Client: The chemical problem at this site is its mixture. The target offers a mostly helical surface where oily isoleucine, phenylalanine, methionine and leucine side chains sit among arginines, aspartate and glutamate. A binder has to cover the oily part without stranding the charges. The target is a DUF6455 domain-containing protein from Hyphomicrobiales, and the binder is an 85-residue helical minibinder.

Target sequence: MRIPDIFQRMTWRADLMEAMIRKLGLSGQIRHLRDTAQVMGNAAHRCLNCEQPDACQEWLARENSPRHPPGYCRNREFFERIIAETEADTRVSSSS
Starting binder: MSFFRETVRDFAEALEKKEVNKEYLKEILEKFEEAVDESPIFFFFLKVFFEQILEELEASDEADEELIEKIKELFEELFRRFRRR

Predicted complex (target, then binder):
Amino acid sequence: MRIPDIFQRMTWRADLMEAMIRKLGLSGQIRHLRDTAQVMGNAAHRCLNCEQPDACQEWLARENSPRHPPGYCRNREFFERIIAETEADTRVSSSS
Amino acid sequence: MSFFRETVRDFAEALEKKEVNKEYLKEILEKFEEAVDESPIFFFFLKVFFEQILEELEASDEADEELIEKIKELFEELFRRFRRR
């Protein structure tokens, strides 16, 4: 694989994953994750192996305030875990 | 094109032109740190990127051990700065 192709493929998918994090409202939670570097590195690897970056880019352009990632996302379980953690924290801080 | 993509592209071009010296390493390190400050996920993509580049350089028949060491030092310093975040 040529070095310029590695760079372009990686950087495009990095931008897509960052945009997904922002779109799902997870920027704050991601900054405070206690997961190991291995868990986060595995998430990057899954995004780099995704076969649907065009669909991801189109989804990001269409969706305003999605609550969940698209079904084809290889990081779906990773994002759903963080979403569930964020919602649990919000419910604990709510008065009842 | 995002600042992260521009920065990685500039690094890739410097590697191909063999224009990676001590002064350049200081400059590119600050740019990588700025990108990672914007979004921490970029650090993990850079980690995968550095692993792939080192693997490619080490497999080359014309392996440049000094360049490989400089790249390892660059990533180690970036990782130290990321941990301080």
């Amino acid at each position: 694989m040529r070095i310029p192709d590695i760079f372009q493929r990686m950087t495009w998918r990095a931008d897509l994953m960052e945009a997904m994090i922002r779109k799902l409202g997870l920027s704050g939670q991601i900054r405070h994750l206690r997961d190991t570097a291995q868990v986060m590195g595995n998430a990057a690897h899954r995004c780099l192996n995704c076969e649907q970056p065009d669909a991801c880019q189109e989804w990001l352009a269409r969706e305003n305030s999605p609550r969940h990632p698209p079904g084809y996302c290889r990081n779906r379980e990773f994002f759903e875990r963080i979403i569930a953690e964020t919602e649990a924290d919000t419910r604990v801080s709510s008065s009842s | 094109m995002s600042f992260f993509r521009e920065t990685v592209r500039d690094f890739a071009e410097a590697l191909e032109k063999k224009e990676v010296n001590k002064e350049y390493l200081k400059e590119i390190l600050e740019k990588f740190e700025e990108a990672v400050d914007e979004s921490p996920i970029f650090f993990f993509f850079l980690k995968v990127f550095f692993e792939q580049i080192l693997e490619e350089l080490e497999a080359s028949d014309e392996a440049d051990e000094e360049l490989i060491e400089k790249i390892k030092e660059l990533f180690e310093e970036l990782f130290r700065r990321f941990r301080r975040r």

Consultant: Every structure and every binding effect discussed here is computed by a model; none is an experimental result. Each mutant is compared with the incumbent, meaning the best design so far, and replaces it only if it is predicted to bind better.

Client: Start with V48I, in the binder's third helix. Val48 packs against the target's His45 and Leu48. Does this substitution improve complementarity at the interface with the target?

Consultant: Yes, predicted binding improves, and V48I joins the incumbent. Ile48 keeps both contacts and adds the target's Ala44. The likely reason is size: one more methylene covers a little more oily surface. Two hydrogen bonds also appear elsewhere, from the backbone of binder Glu38 to the target's Arg31 and from the side chain of binder Glu56 to the backbone of the target's Met1.

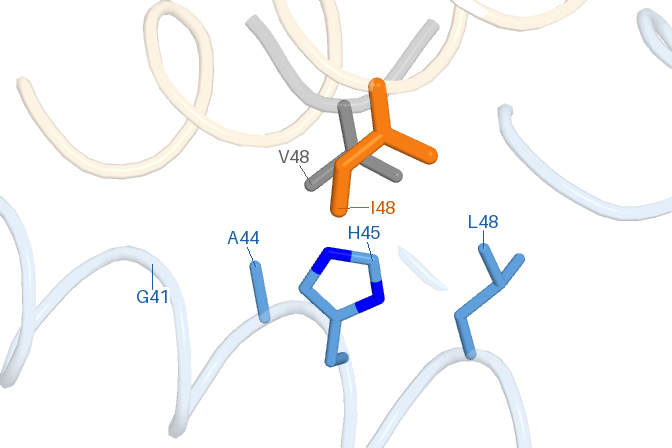
V48I with the target's Gly41, Ala44, His45 and Leu48: old side chain gray, new one orange, target residues blue. Dashes in these pictures mark polar contacts in a single prediction; the text follows the consensus of the predictions, so the two can differ.

Client: Next, a triple mutant: R5V and R9Y in the first helix, plus I48V, which undoes the previous change. Arg5 touches the target's Thr11, Trp12 and Asp15, Arg9 lies on Phe7, and Ile48 covers Ala44, His45 and Leu48. What does this set do to binding?

Consultant: It weakens predicted binding severely, so the incumbent stays. Val5 keeps only Thr11, Tyr9 exchanges Phe7 for a hydrogen bond to Thr11, and Val48 loses Ala44. A plausible contributor is the loss of Arg5's positive charge near the target's Asp15, but the three substitutions can't be separated.

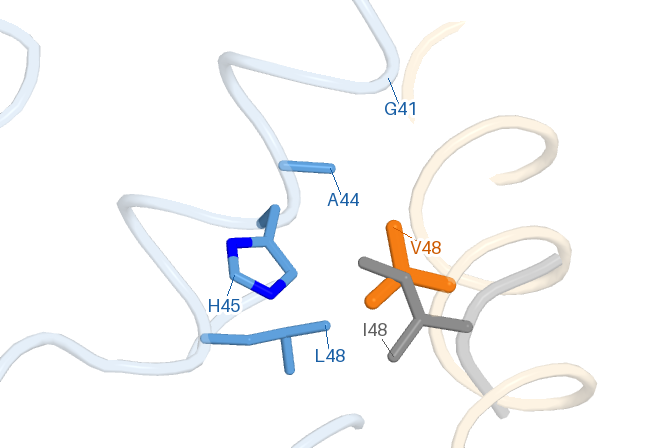
I48V, with the target's Gly41, Ala44, His45 and Leu48.

Client: Consider F42Y, in the third helix. Phe42 packs on the target's Ala14 and Glu18. Does the substitution raise, lower, or preserve binding to the target?

Consultant: It raises it, by prediction, and F42Y is carried forward. Tyr42 keeps both contacts and gains a hydrogen bond to the target's Asp15. The ring still covers the surface, while the added hydroxyl probably gives a charged neighbor a polar partner.

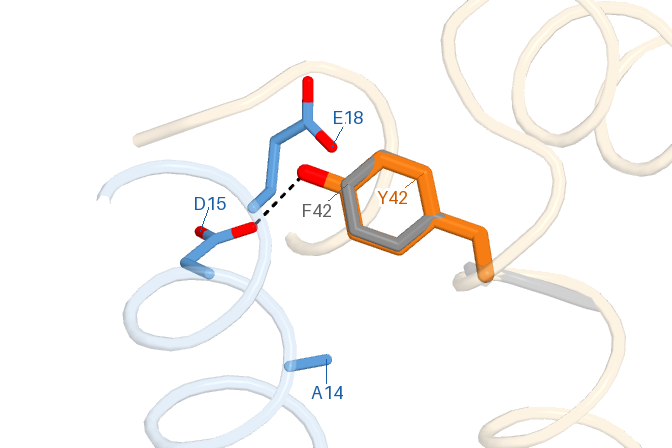
F42Y, with the target's Ala14, Asp15 and Glu18.

Client: The same exchange is possible two residues along, as F44Y. Phe44 packs on the target's Ala37, Met40 and Gly41. Does adding a hydroxyl here improve complementarity?

Consultant: No, predicted binding is essentially unchanged, and the incumbent keeps Phe44. Tyr44 touches the same three residues and makes no new hydrogen bond. The ring seems to do the work here, with the hydroxyl finding no partner on the target.

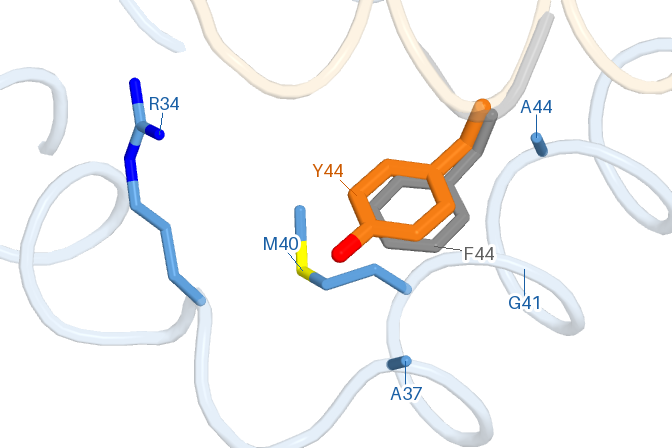
F44Y, with the target's Arg34, Ala37, Met40, Gly41 and Ala44.

Client: S39Y is in the loop just before the third helix, where Ser39 hydrogen-bonds to the target's Glu18. What does a large aromatic side chain do to binding there?

Consultant: It weakens it, according to the model, and Ser39 stays. Tyr39 still lies against Glu18 but no longer hydrogen-bonds to it, and the neighboring Pro40 of the binder loses its contact with the target's Ile30. Giving up a polar bond to a charged residue for mere contact is probably a poor trade.

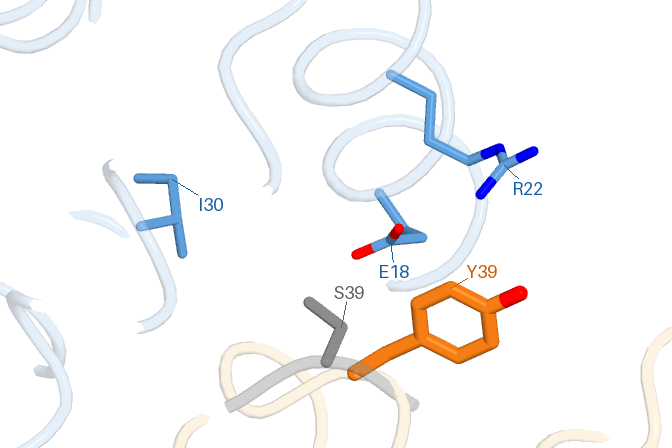
S39Y, with the target's Glu18, Arg22 and Ile30.

Client: Consider S2A, V8L and Q52E together. Ser2, in the N-terminal loop, hydrogen-bonds to the target's Asp15. Val8, in the first helix, packs on Phe7, Met10 and Thr11. Gln52, in the third, sits on Ile6. Does the mutant raise, lower, or preserve binding?

Consultant: It lowers it, by prediction, and the incumbent stands. Ala2 has no steady target contact, Leu8 touches the same residues as Val8, and Glu52 adds a salt bridge to the target's Arg9. Binder Arg5 also gains one to Asp15, while binder Phe4 loses Met10. The lost Ser2 hydrogen bond may matter, but this set can't isolate it, and the new salt bridges evidently don't make up the difference.

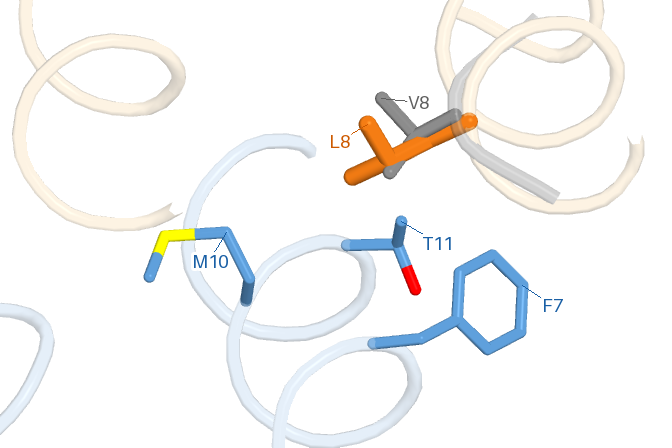
V8L, with the target's Phe7, Met10 and Thr11.

Client: Another triple: F4M and A12V in the first helix, E51G in the third. Phe4 packs on the target's Met10, Thr11 and Ala14, Ala12 rests on Phe7, and Glu51 has no steady target contact. Does this improve complementarity?

Consultant: No, predicted binding worsens greatly, and none of the three is kept. Met4 holds no steady contact with the target. Val12 keeps Phe7 and adds Pro4, and Gly51 still touches nothing. Losing the aromatic ring at position 4 is a likely factor, though glycine can also loosen a helix, so the blame remains shared.

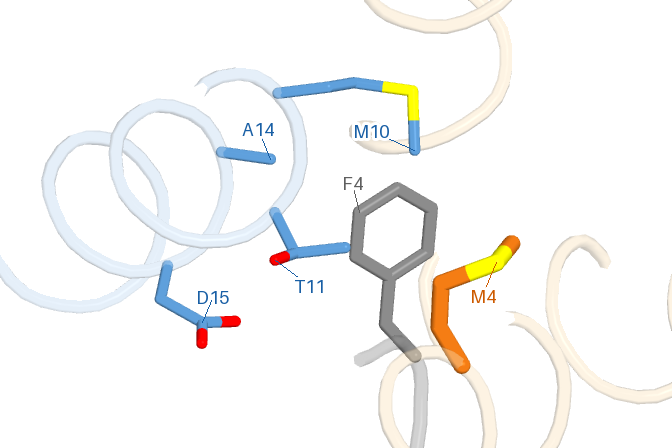
F4M, with the target's Met10, Thr11, Ala14 and Asp15.

Client: I53V trims a side chain in the third helix. Ile53 packs on the target's Ile3 and Ile6. What does the smaller residue do to binding?

Consultant: Nothing notable; predicted binding holds steady, and Ile53 remains. Val53 keeps Ile3 and loses Ile6. Both side chains are oily and branched, and the missing methylene appears to cost little at this spot.

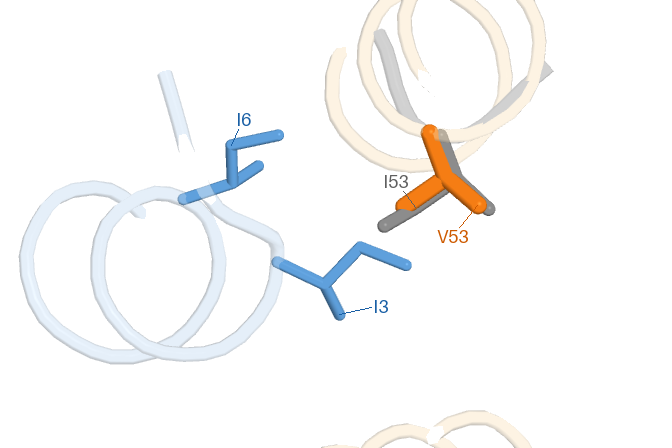
I53V, with the target's Ile3 and Ile6.

Client: Consider F4L, which tests position 4 by itself. Phe4 packs on the target's Met10, Thr11 and Ala14. Does leucine raise, lower, or preserve binding?

Consultant: It lowers it sharply in the model, so Phe4 stays. Leu4 makes only marginal contact with Thr11 and Ala14 and none with Met10. Binder Pro40 also loses the target's Ile30. Leucine is oily but smaller and has no ring, which probably leaves this patch poorly covered.

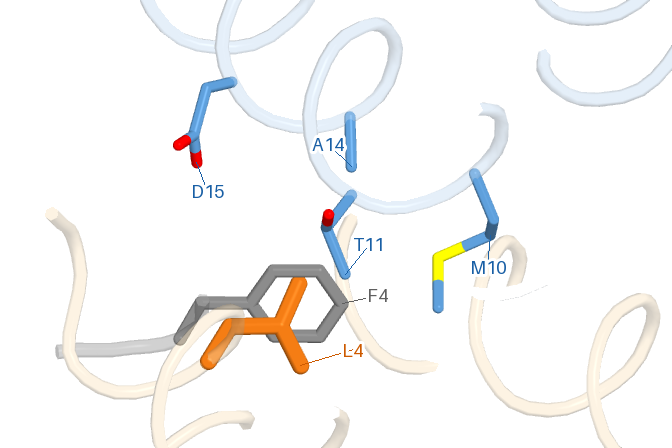
F4L, with the target's Met10, Thr11, Ala14 and Asp15.

Client: D61E is in a loop of the binder, where Asp61 has no steady contact with the target. Does the longer acid improve complementarity?

Consultant: No, binding is predicted to stay about the same, and Asp61 is retained. Glu61 doesn't engage the target either. The charge is the same, and the position seems to lie outside the interface.

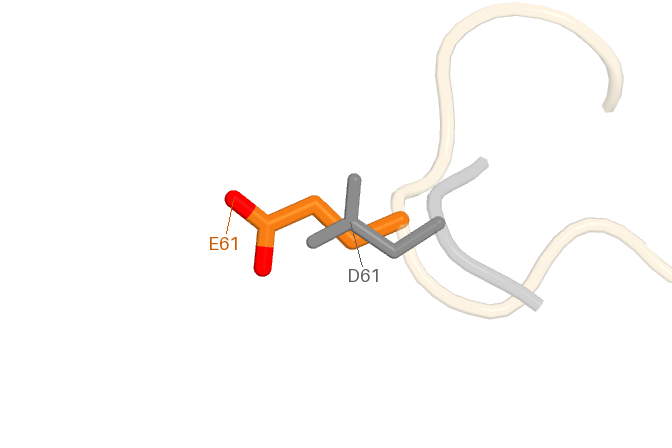
D61E, with no target residue close enough to be drawn.

Client: F45L is in the third helix. Phe45 packs on seven target residues: Met10, Arg13, Ala14, Met17, Ala44, Cys47 and Leu48. What does leucine do to binding?

Consultant: It weakens predicted binding drastically, and Phe45 stays. The model no longer settles on a reliable placement for the complex, so there are no new contacts to interpret. The reasonable inference is that leucine is too small to replace a ring that touches so much of the site.

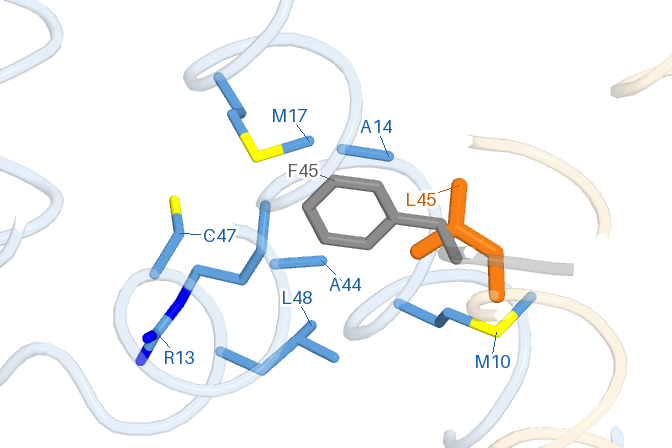
F45L, with the target's Met10, Arg13, Ala14, Met17, Ala44, Cys47 and Leu48.

Client: Consider F4Y, which keeps the ring at position 4 and adds a hydroxyl. Phe4 lies on the target's Met10, Thr11 and Ala14. Does it raise, lower, or preserve binding?

Consultant: It lowers it, by prediction, and the incumbent keeps Phe4. Tyr4 holds Thr11 and Ala14 but loses Met10. Binder Val8 and Phe45 lose Met10 too, and binder Phe49 loses Phe7, although Ile48 picks up Met10. A polar hydroxyl probably suits this oily patch badly.

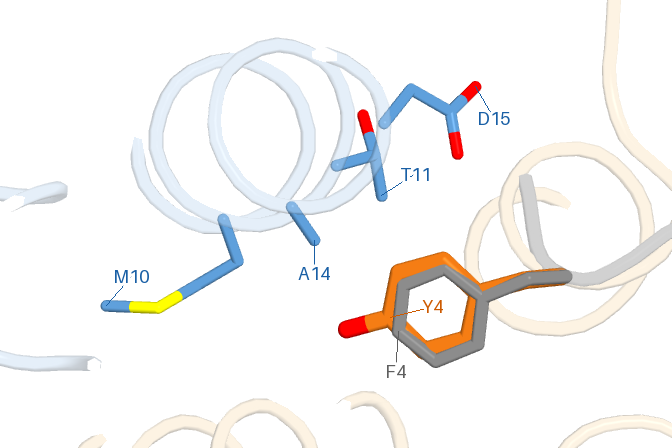
F4Y, with the target's Met10, Thr11, Ala14 and Asp15.

Client: D37Q is near the end of the second helix. Asp37 hydrogen-bonds to the target's Arg31 through its backbone. Does glutamine improve complementarity?

Consultant: No, predicted binding is unchanged, and Asp37 stays. Gln37 makes only slight contact with Arg31. Because the old bond came from the backbone, the aspartate side chain was probably contributing little to it.

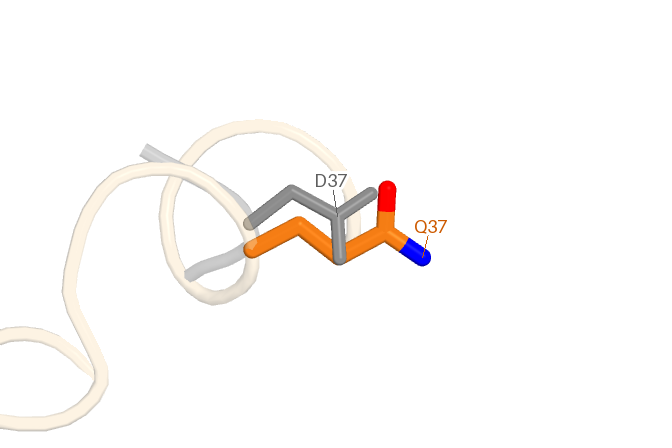
D37Q, with no target residue close enough to be drawn.

Client: A triple in the third helix: P40Y, F44N and F45I. Pro40 packs on the target's Ile30 and Arg31, Phe44 on Ala37, Met40 and Gly41, and Phe45 on the seven residues listed earlier. What does this set do to binding?

Consultant: It weakens it greatly in the prediction, and the incumbent stands. Tyr40 has no steady target contact, Asn44 barely reaches Met40, and Ile45 retains only Ala14. Removing two aromatic rings, one of them for a polar amide, likely strips away much of the oily contact. How much each substitution costs is unknown.

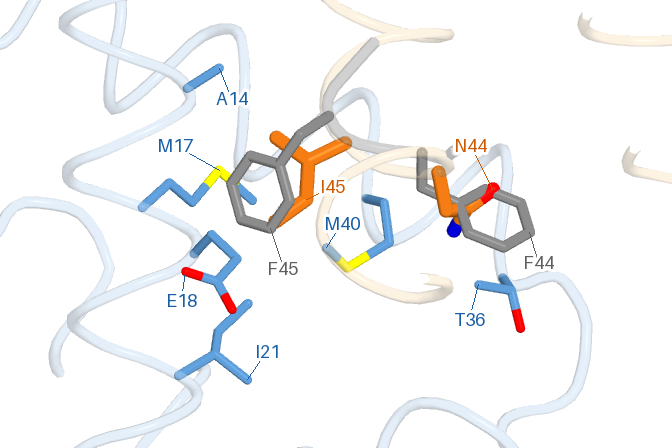
F45I and F44N, with the old binder laid onto the new pose and the target's Ala14, Met17, Glu18, Ile21, Thr36 and Met40.

Client: Consider A12E, S39L and I53V together. Ala12 touches the target's Phe7, Ser39 hydrogen-bonds to Glu18, and Ile53 packs on Ile3 and Ile6. Does the mutant raise, lower, or preserve binding?

Consultant: It lowers it by a large margin, as modelled, and all three are dropped. Glu12 still touches Phe7, Leu39 swaps its hydrogen bond for contact with Ile21 and Ile30, and Val53 keeps only Ile3. Since I53V alone is neutral, suspicion falls on the other two: a charge placed against Phe7, and the lost bond to Glu18. Their shares can't be split.

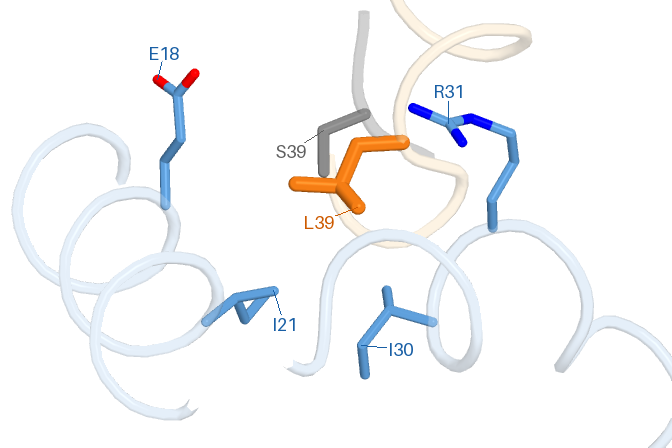
S39L, with the target's Glu18, Ile21, Ile30 and Arg31.

Client: Q52M puts an oily side chain in the third helix where Gln52 packs on the target's Ile6. Does it improve complementarity?

Consultant: No, binding is predicted to be about the same, and Gln52 stays. Met52 keeps Ile6 and adds the target's Met1. The contacts alone don't explain why that addition brings no gain.

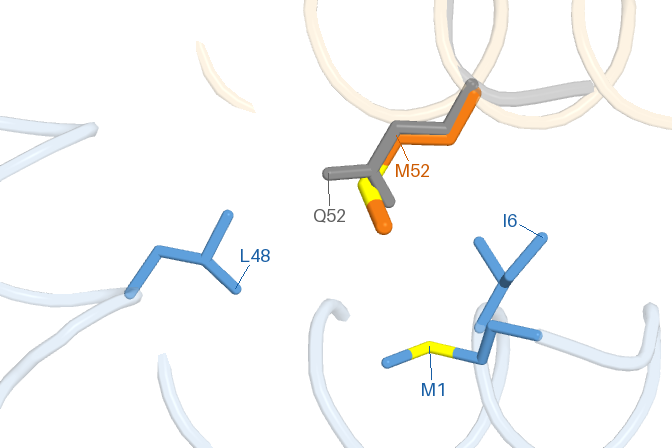
Q52M, with the target's Met1, Ile6 and Leu48.

Client: Next, M1N, A12V and E16M. Met1 of the binder has no steady target contact, Ala12 packs on the target's Phe7, and Glu16, late in the first helix, touches Pro4. What does this combination do to binding?

Consultant: It strengthens predicted binding, and all three substitutions enter the incumbent. Val12 keeps Phe7 and adds Ile3, while Asn1 and Met16 have no steady target contact. The larger oily side chain at position 12 may help, but A12V also appears in a much weaker set, and nothing here isolates it.

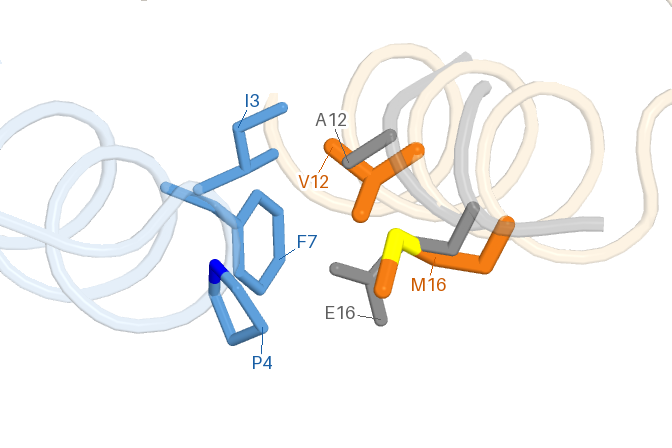
A12V and E16M, with the target's Ile3, Pro4 and Phe7.

Client: Consider L57M, far along the third helix, where Leu57 packs on the target's Ile3. Does it raise, lower, or preserve binding?

Consultant: It preserves it, by prediction, so Leu57 stays. Met57 still packs on Ile3, though binder Glu56 loses its hydrogen bond to the backbone of the target's Met1. Two oily side chains of similar size appear interchangeable here.

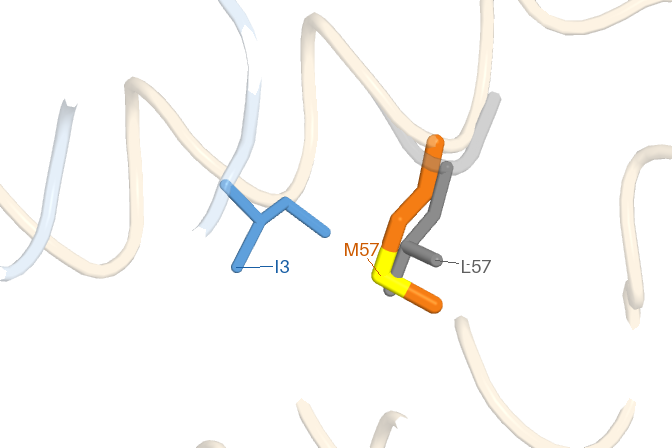
L57M, with the target's Ile3.

Client: Which design is the overall best, and how does it compare with the start?

Consultant: It is the starting binder with V48I, F42Y, M1N, A12V and E16M, and it is predicted to bind far better than the start.

Final binder: NSFFRETVRDFVEALMKKEVNKEYLKEILEKFEEAVDESPIYFFFLKIFFEQILEELEASDEADEELIEKIKELFEELFRRFRRR

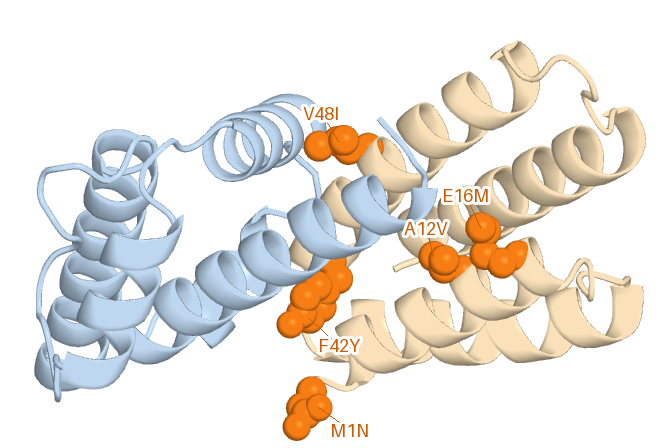
The whole final complex, target pale blue and binder pale orange, with the side chains that differ from the start shown as orange spheres.

Client: What, then, does this target want from a binder?

Consultant: Above all, the predictions favor phenylalanine at binder positions 4 and 45. At 4, leucine and tyrosine each lose on their own, so the patch around the target's Met10, Thr11 and Ala14 seems to want a ring without a hydroxyl. At 45, leucine alone is very costly, and isoleucine appears only in a failing set.

Position 44 accepts phenylalanine or tyrosine; asparagine there is suspect, though tested only in company. Position 48 favors isoleucine over valine, and 53 and 57 need only an oily side chain, with valine or methionine respectively serving about as well.

Around the oily center, the predictions favor polar groups that meet the target's charges. Tyrosine at 42 reaches Asp15 while still packing, and serine at 39 bonds to Glu18, where tyrosine does worse. Ser2 and Arg5, both near Asp15, look worth keeping, but their replacements were only tried in groups. Valine at 12 is promising on the same uncertain terms.

What to avoid is shrinking or removing the key rings, adding a hydroxyl at position 4, and trading the Ser39 hydrogen bond for bulk. A charge at position 12, against the target's Phe7, also looks risky, though that evidence comes from a combined mutant.